# A minibinder for a DNA ligase D 3'-phosphoesterase domain

The target is a DNA ligase D 3'-phosphoesterase domain-containing protein from Planctomycetota.

Target sequence: MNGNRFVVQEHTTPEGIHWDLMLERDGVLLTFRLEDEPAQSLGHTVRAVKIFDHPLRFLTYEGPVQKGTGNVRIADRGAYECRSQSEDLLALALDGIVLRGDFTLTRIEGDEWRFSAQNAHERG

Starting binder sequence: MRRELRELAREFRRAFRRFRRQWRRHGRDRELLLNFINSFLPGEPDDPDRDALIDFLLDIVRQQ

Predicted complex (target, then binder):
Amino acid sequence: MNGNRFVVQEHTTPEGIHWDLMLERDGVLLTFRLEDEPAQSLGHTVRAVKIFDHPLRFLTYEGPVQKGTGNVRIADRGAYECRSQSEDLLALALDGIVLRGDFTLTRIEGDEWRFSAQNAHERG
Amino acid sequence: MRRELRELAREFRRAFRRFRRQWRRHGRDRELLLNFINSFLPGEPDDPDRDALIDFLLDIVRQQ
Repeated sequence: MNGNRFVVQEHTTPEGIHWDLMLERDGVLLTFRLEDEPAQSLGHTVRAVKIFDHPLRFLTYEGPVQKGTGNVRIADRGAYECRSQSEDLLALALDGIVLRGDFTLTRIEGDEWRFSAQNAHERG
Repeated sequence: MRRELRELAREFRRAFRRFRRQWRRHGRDRELLLNFINSFLPGEPDDPDRDALIDFLLDIVRQQ
């Protein structure tokens, strides 16, 4: 399991809450900021933004960040397998507590991506 | 420990390589850079190593 772990970090700031899907890869965490709670991806497509890679410590860290102005909590965790990949697509098998099954990350344009379970639909 | 700093530097340089491209696409936004650097620092505001780590990481940025 150690080479291919993922987490979803719930990041609370004074401005609000967002969720970051983090995939262990090449010694860093490939990070996608989800525009909705991770569980929403089970039923419909969730918009995501690819942001900077994060350090591996976020696989287990919970607590203050940004000099205490924010806080992170692990909302999901597990192993993942990348079934296929290209510049515009990651086909993932996630084995988390919330996110379990086959998912895709698909790039639409620039850093704009979409994240969903394989059977999800673009409706609530 | 010195081993921890070497591991931090390696991890930071690896992540910064990809970040630099993203940073340029966003007009080298200073807030984006600060958020990136902060992700490698202790979260506690009064951690005694924080200032030394900031200087250490900024030196790496200047070398790149």

All structures and binding effects described here are computed, and none has been tested by experiment.

## The binder's loop and first helix

Step 1 applies R30L+P45L+R50D+A52D to the starting binder, which is the template until a variant surpasses it. Loop residue P45 rests on target K67 and G68, and third-helix R50 lies against K67 despite their shared positive charge. Binder R30 and A52 make no lasting contact. The mutations are predicted to leave the binder's hold much looser. The variant has no reliable placement on the target, so contacts cannot explain why.

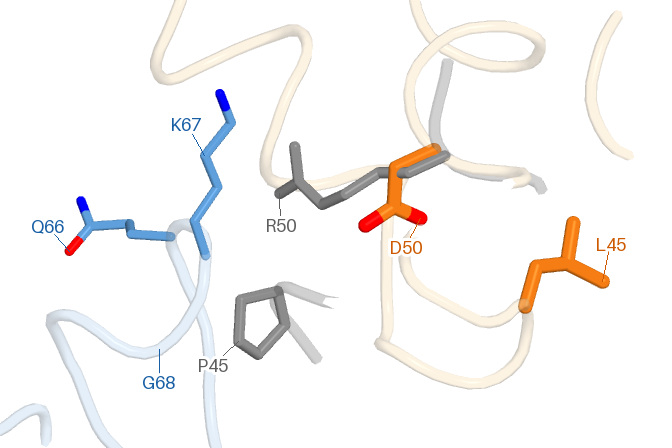
P45L and R50D near target Q66, K67 and G68, overlaid on the earlier pose, with old side chains gray, new ones orange and target residues blue. Here and below, any dashes link polar atoms that lie close in one sampled model; the text counts only contacts that most of the models share.

Step 2 is E11A+L32F. First-helix E11 touches target P55 and hydrogen-bonds to the L56 backbone, while second-helix L32 leans on target F52. In silico, affinity declines relative to the template. The binding position becomes uncertain. Alanine cannot make the side-chain hydrogen bond, but either mutation could be responsible.

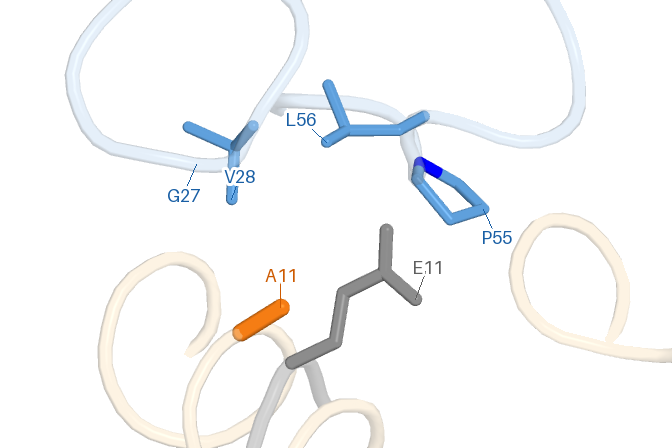
E11A beside target V28, P55 and L56.

Step 3 is R14F+R25F+S39A+R50K. In the first helix, R14 contacts target V28 and the D26 backbone, and R25 forms a salt bridge with target D111. Binder S39 grazes the target around H54, and R50 adjoins target K67. The predicted outlook is strongly negative. No dependable pose emerges, perhaps because phenylalanine cannot replace the polar bonds of the arginines.

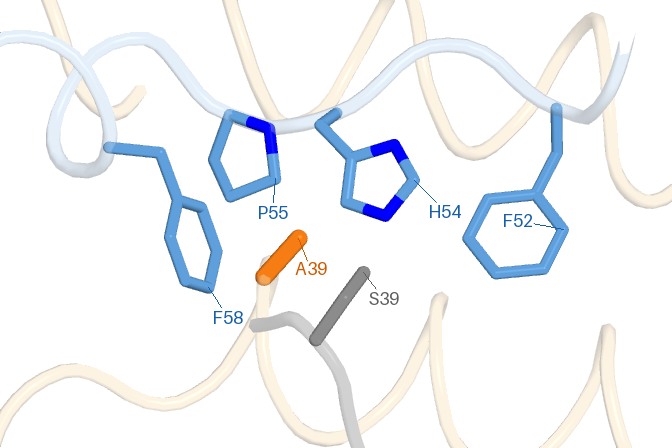
S39A near target F52, H54, P55 and F58, overlaid on the earlier pose.

Step 4 is R18T+L41E. First-helix R18 forms a salt bridge with target D53, and the backbone of loop residue L41 hydrogen-bonds to target R57. The modeled result is much poorer binding, with no convincing arrangement of the complex. Threonine is probably too short and neutral to serve D53, and glutamate may unsettle the loop.

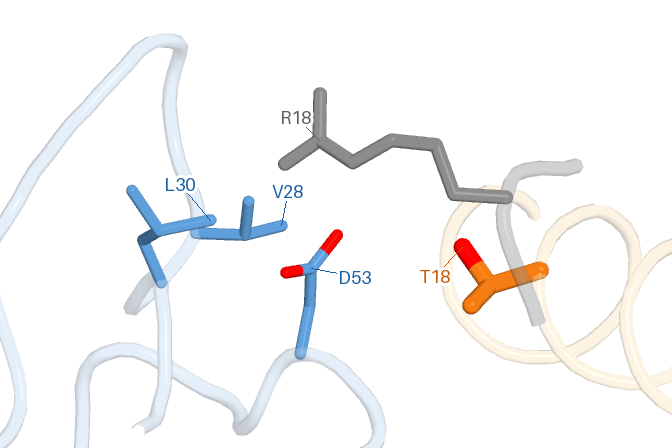
R18T near target V28, L30 and D53, overlaid on the earlier pose.

## The second helix and its neighbors

Step 5 is L32F+P45A. Binder L32 sits against target F52, and binder P45 against target K67 and G68. The pair is expected to tighten the binder's hold and becomes the template. The new F32 only brushes F52, and A45 keeps contact with K67, so the contacts do not account for the gain. Evidently L32F, also present in step 2, can be accommodated.

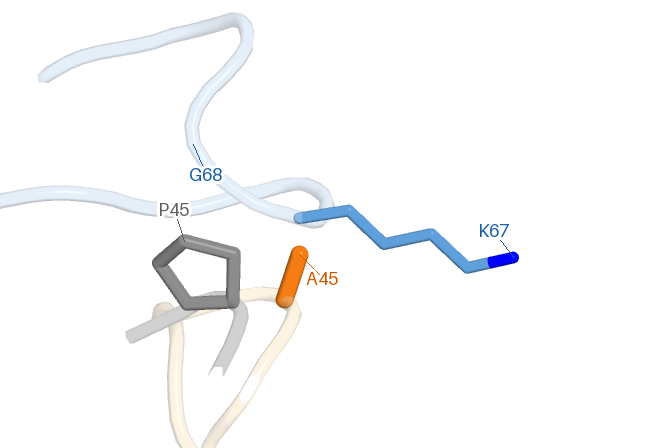
P45A beside target K67 and G68.

Step 6 is E11D+F19Y+L41R+R50K. Binder E11 meets target P55 and L56, and first-helix F19 presses on target F52. The binder's L41 backbone bonds to target R57, and its R50 neighbors target K67. Computed affinity falls far below the template's, and the docking is unresolved. Arginine at 41 may be repelled by R57, or tyrosine's hydroxyl may suit the nonpolar contact poorly.

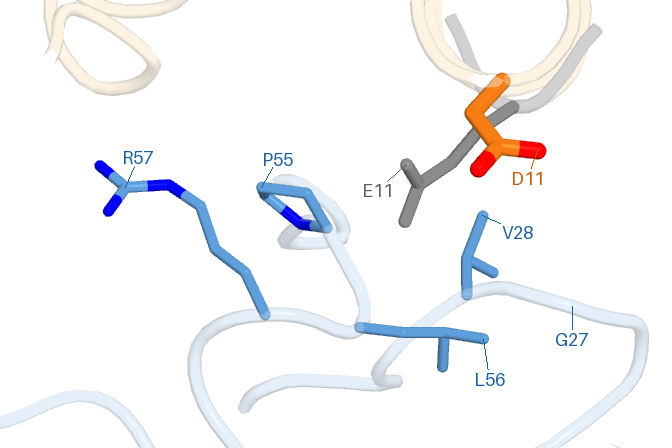
E11D near target P55, L56 and R57, overlaid on the earlier pose.

Step 7 is N35Q+S39D, both in the second helix. N35 now only skims target F52, and S39 lightly touches target F52, H54, P55, R57 and F58. The predicted outlook is strongly positive, and both mutations enter the template. Q35 lies against F52, and its backbone hydrogen-bonds to target Q66. D39 hydrogen-bonds to target H54 and Q66 and nestles against H54 and F58. Glutamine's extra reach and aspartate's hydrogen-bond acceptors plausibly turn glancing contacts into firm ones, though their shares cannot be separated.

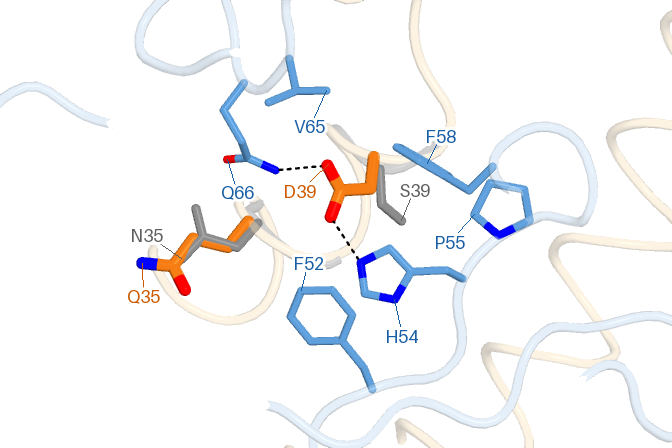
S39D and N35Q among target F52, H54, F58 and Q66.

Step 8 is A15M+N38E+D39S+I54Q. First-helix A15 scarcely reaches target V28 and D53, second-helix N38 rests on target Q66, and D39 engages target H54, F58 and Q66. Third-helix I54 has no steady partner. The calculation points to improved binding, making this the template.

M15 now spreads across target V28, D53, H54 and P55, and E38 adds a hydrogen bond to the target Q66 backbone. The restored S39 bonds through its backbone to target R57, while binder Q54 remains free. Binder E11 loses its grip on target P55 and L56, and Q35 its bond to Q66. Methionine's long, flexible chain may fill space that alanine leaves empty. Aspartate at 39 is dispensable in this combination.

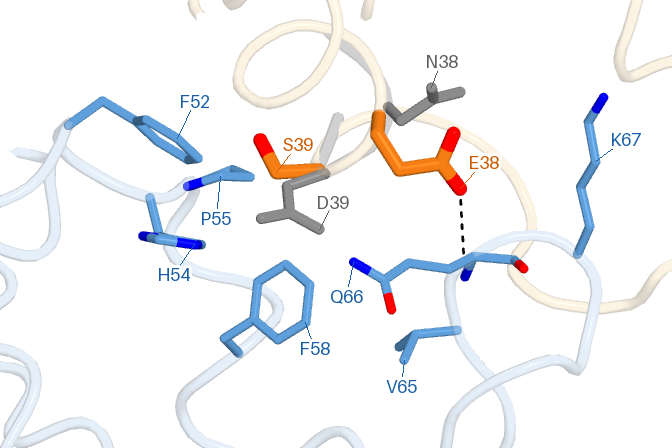
D39S and N38E near target H54, F58, Q66 and K67.

## The third helix and the wider binding face

Step 9 is H26L+R50Q+L58F+Q63E. First-helix H26 hydrogen-bonds to target D111, and binder R50 still crowds target K67. Third-helix L58 and Q63 have no regular target contact. The binder's hold is predicted to tighten, and the variant becomes the template.

L26, F58 and E63 of the binder make no steady contact, and Q50 only grazes K67. That lysine gains a salt bridge from binder D51 and a hydrogen bond from binder Q54, while the binder's P42 backbone bonds to target Y61. Binder E38 loses its bond to target Q66, and E44 and A45 ease away from target P64 and K67. Removing a positive charge may let K67 find better partners. R50D also removed it in step 1, so removal alone does not guarantee a gain.

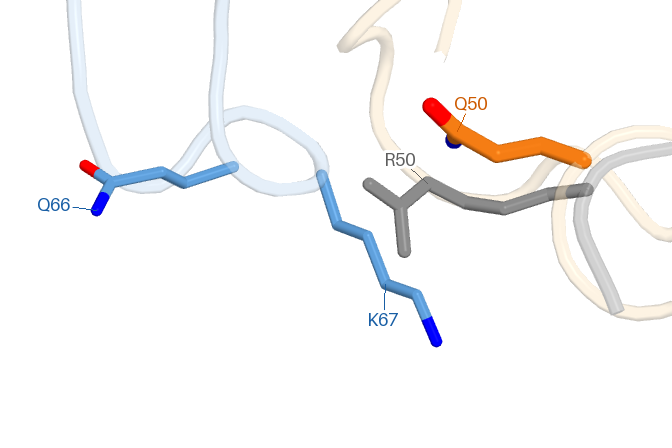
R50Q beside target Q66 and K67.

Step 10 is F36D+L41F+E44V+A45S. Second-helix F36 contacts target F52. In the loop, L41 bonds to target R57, E44 skims target P64, and both E44 and A45 skim target K67 and G68. In silico, affinity drops sharply relative to the template. No credible pose remains, possibly because a charged aspartate is a poor partner for the F52 ring.

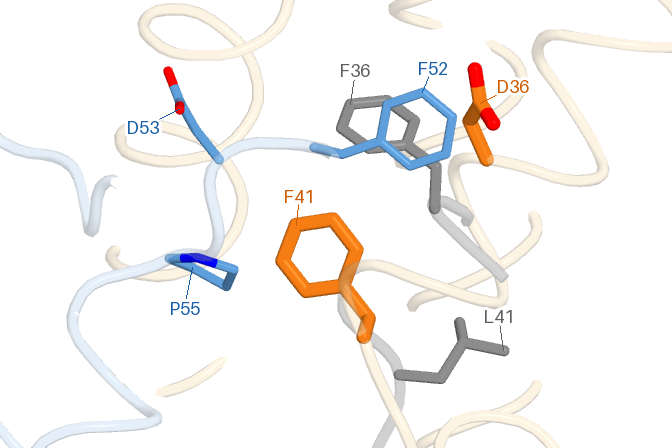
F36D and L41F near target F52, D53 and P55.

Step 11 is R14Y+M15K+F19I+S39A. Binder R14 now only brushes target D26 to V28. M15 covers target V28 and D53 to P55, F19 meets target F52, and the S39 backbone bonds to target R57. The modeled outlook is very unfavorable, and the binder's placement is doubtful. Charging position 15 and removing the ring at 19 could both weaken nonpolar packing.

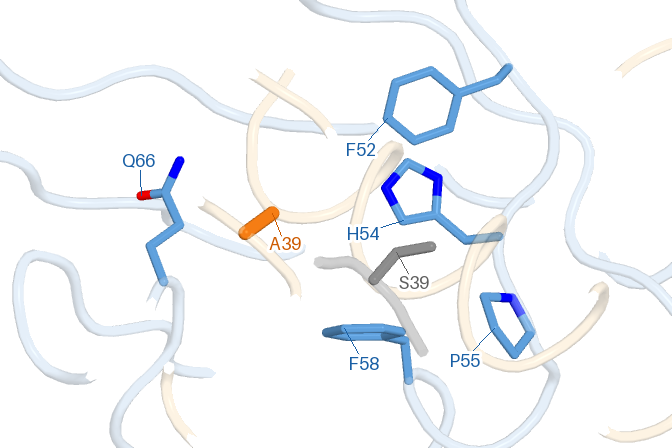
S39A near target F52, H54, F58 and Q66, overlaid on the earlier pose.

Step 12 is M15A+R18P+Q35N+Q54I. Binder M15 fills the patch by target V28, and R18 pairs with target D53 while near the like-charged target R25. Binder Q35 touches target F52, and Q54 bonds to target K67. The prediction is much poorer binding, without a trustworthy pose. Besides undoing earlier mutations, this variant removes a salt bridge and inserts a proline that probably distorts the first helix.

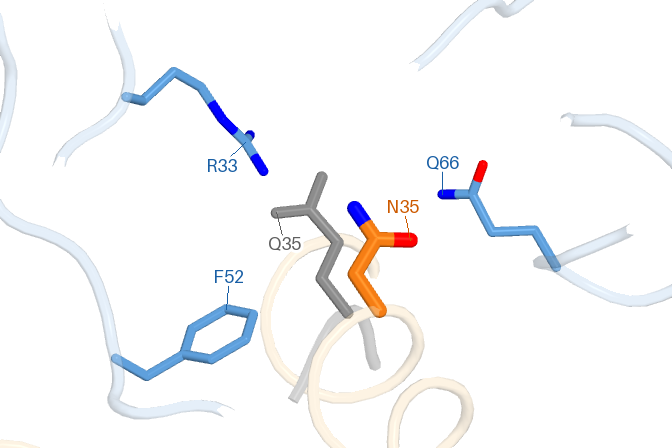
Q35N near target R33, F52 and Q66, overlaid on the earlier pose.

Step 13 is E11N+F40A+G43E+Q54E. Binder E11 grazes target P55, while second-helix F40 sits firmly on it. Loop residue G43 forms backbone hydrogen bonds with target K67 and G68, and binder Q54 also bonds to K67. The mutations are expected to loosen the hold greatly. The complex is poorly defined. Alanine may leave a gap over P55, and the loop may need glycine's flexibility to align its backbone.

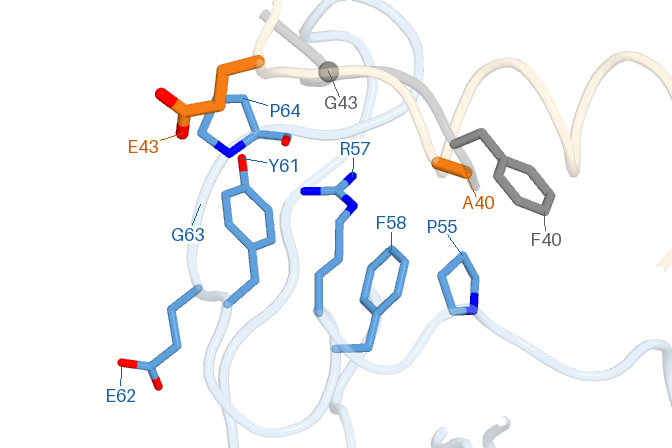
G43E and F40A near target P55, R57, Y61 and P64, overlaid on the earlier pose.

Step 14 is R18H+D51Q. Binder R18 and D51 form salt bridges with target D53 and K67, respectively. Computed affinity is far lower than the template's, and no pose can be assigned with confidence. Histidine is short and mostly neutral, and glutamine is uncharged, so both charge pairings are probably lost.

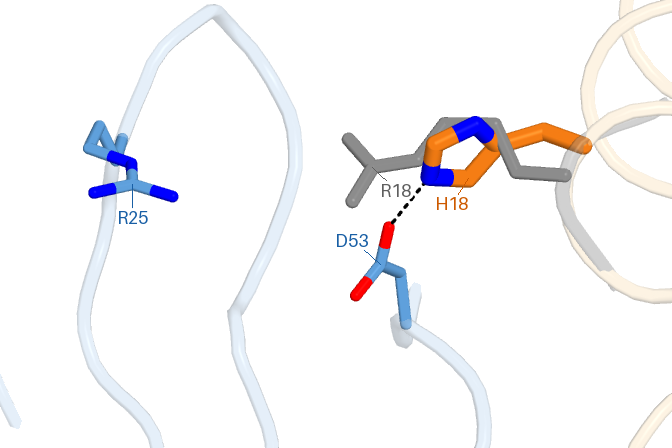
R18H beside target R25 and D53.

## Around target F52

Step 15 is F32L+Q54I. Binder F32 now lies against target F52, and binder Q54 hydrogen-bonds to target K67. The predicted outlook is negative. L32 still contacts F52, and I54 touches K67 but cannot hydrogen-bond through its side chain. Binder Q22 gains a bond to the F52 backbone, which apparently does not offset the lost bond, the smaller side chain at 32, or both.

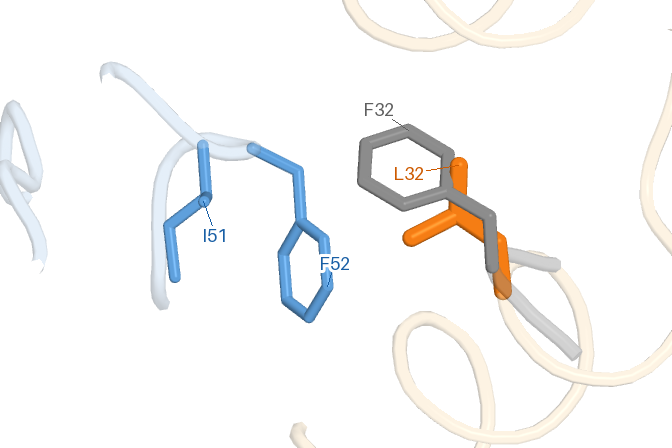
F32L beside target I51 and F52.

Step 16 is E11W+F36D. Binder E11 makes slight contact with target P55, and F36 leans on target F52. The modeled result is much poorer binding, with no settled orientation. F36D also appears in step 10, which strengthens the suspicion against it, though the bulky tryptophan may contribute.

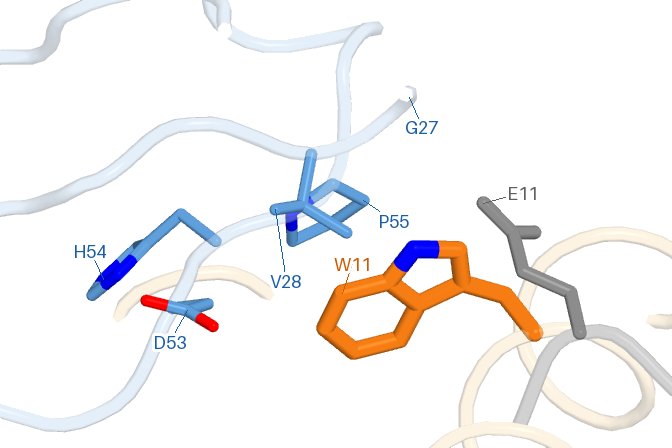
E11W near target V28, D53, H54 and P55.

Step 17 is Q35S+E44K. Binder Q35 rests on target F52, and E44 skims target P64, K67 and G68. The pair is predicted to leave the hold much looser. S35 hardly reaches F52, K44 just brushes target Y61, and binder G43 loses its backbone bond to K67. Binder R18 also moves away from target R25. Serine is probably too short, and lysine may displace the loop by bringing positive charge near K67.

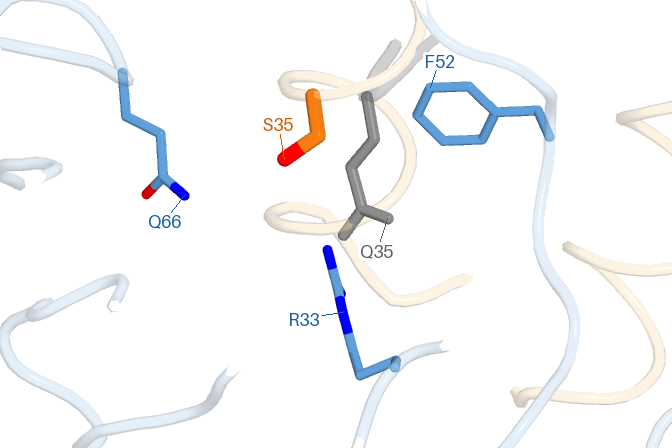
Q35S near target R33, F52 and Q66.

Step 18 is F32L+A45F. Binder F32 contacts target F52, and A45 lightly touches target K67 and G68. In silico, affinity declines relative to the template. L32 keeps its contact, F45 merely grazes K67, and binder Q22 no longer rests on target I51. Together with steps 5 and 15, this suggests a preference for phenylalanine at 32, although that mutation is never tested alone.

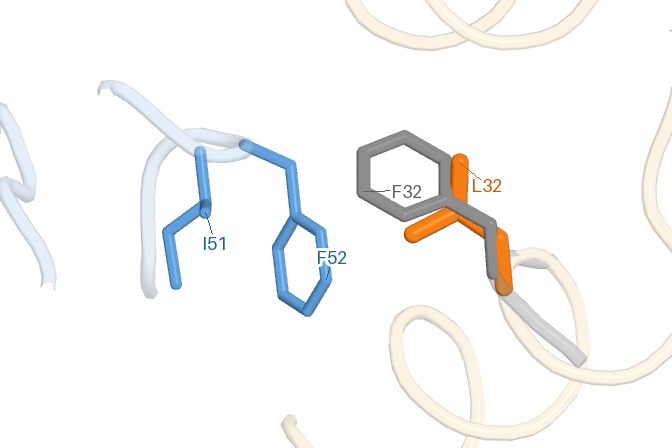
F32L next to target I51 and F52.

## What the target asks of a binder

The best design is the template from step 9. Its modeled interface is confident, and it is predicted to bind far better than the starting binder.

Final binder sequence: MRRELRELAREFRRMFRRFRRQWRRLGRDREFLLQFIESFLPGEADDPDQDALQDFLFDIVREQ

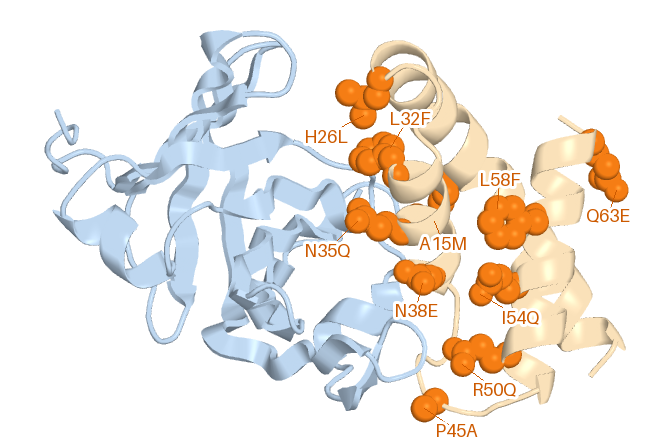
The final complex, with the target pale blue, the binder pale orange and side chains that differ from the start as orange spheres.

Because mutations arrive in groups, preferences at single positions are inferences. The predictions favor surrounding target F52 with binder phenylalanines at 19, 32 and 36 and a glutamine at 35. They also favor a long nonpolar side chain at 15, such as methionine, and F40 over target P55.

Around this core, the favored design matches charges: binder R18 to target D53, binder R25 to target D111, and binder D51 to target K67. Binder Q54 also bonds to K67, with a neutral residue at 50 nearby, and binder Q22 bonds to target D111 and the K50 backbone. The binder's backbone at 39 and 41 to 43 fastens to target R57, Y61, K67 and G68, so the models favor keeping L41 and G43, with a small residue at 45.

The predictions argue against charging or shrinking the nonpolar contacts, breaking the salt bridges, placing proline within the first helix, and adding positive charge near target R57 or K67.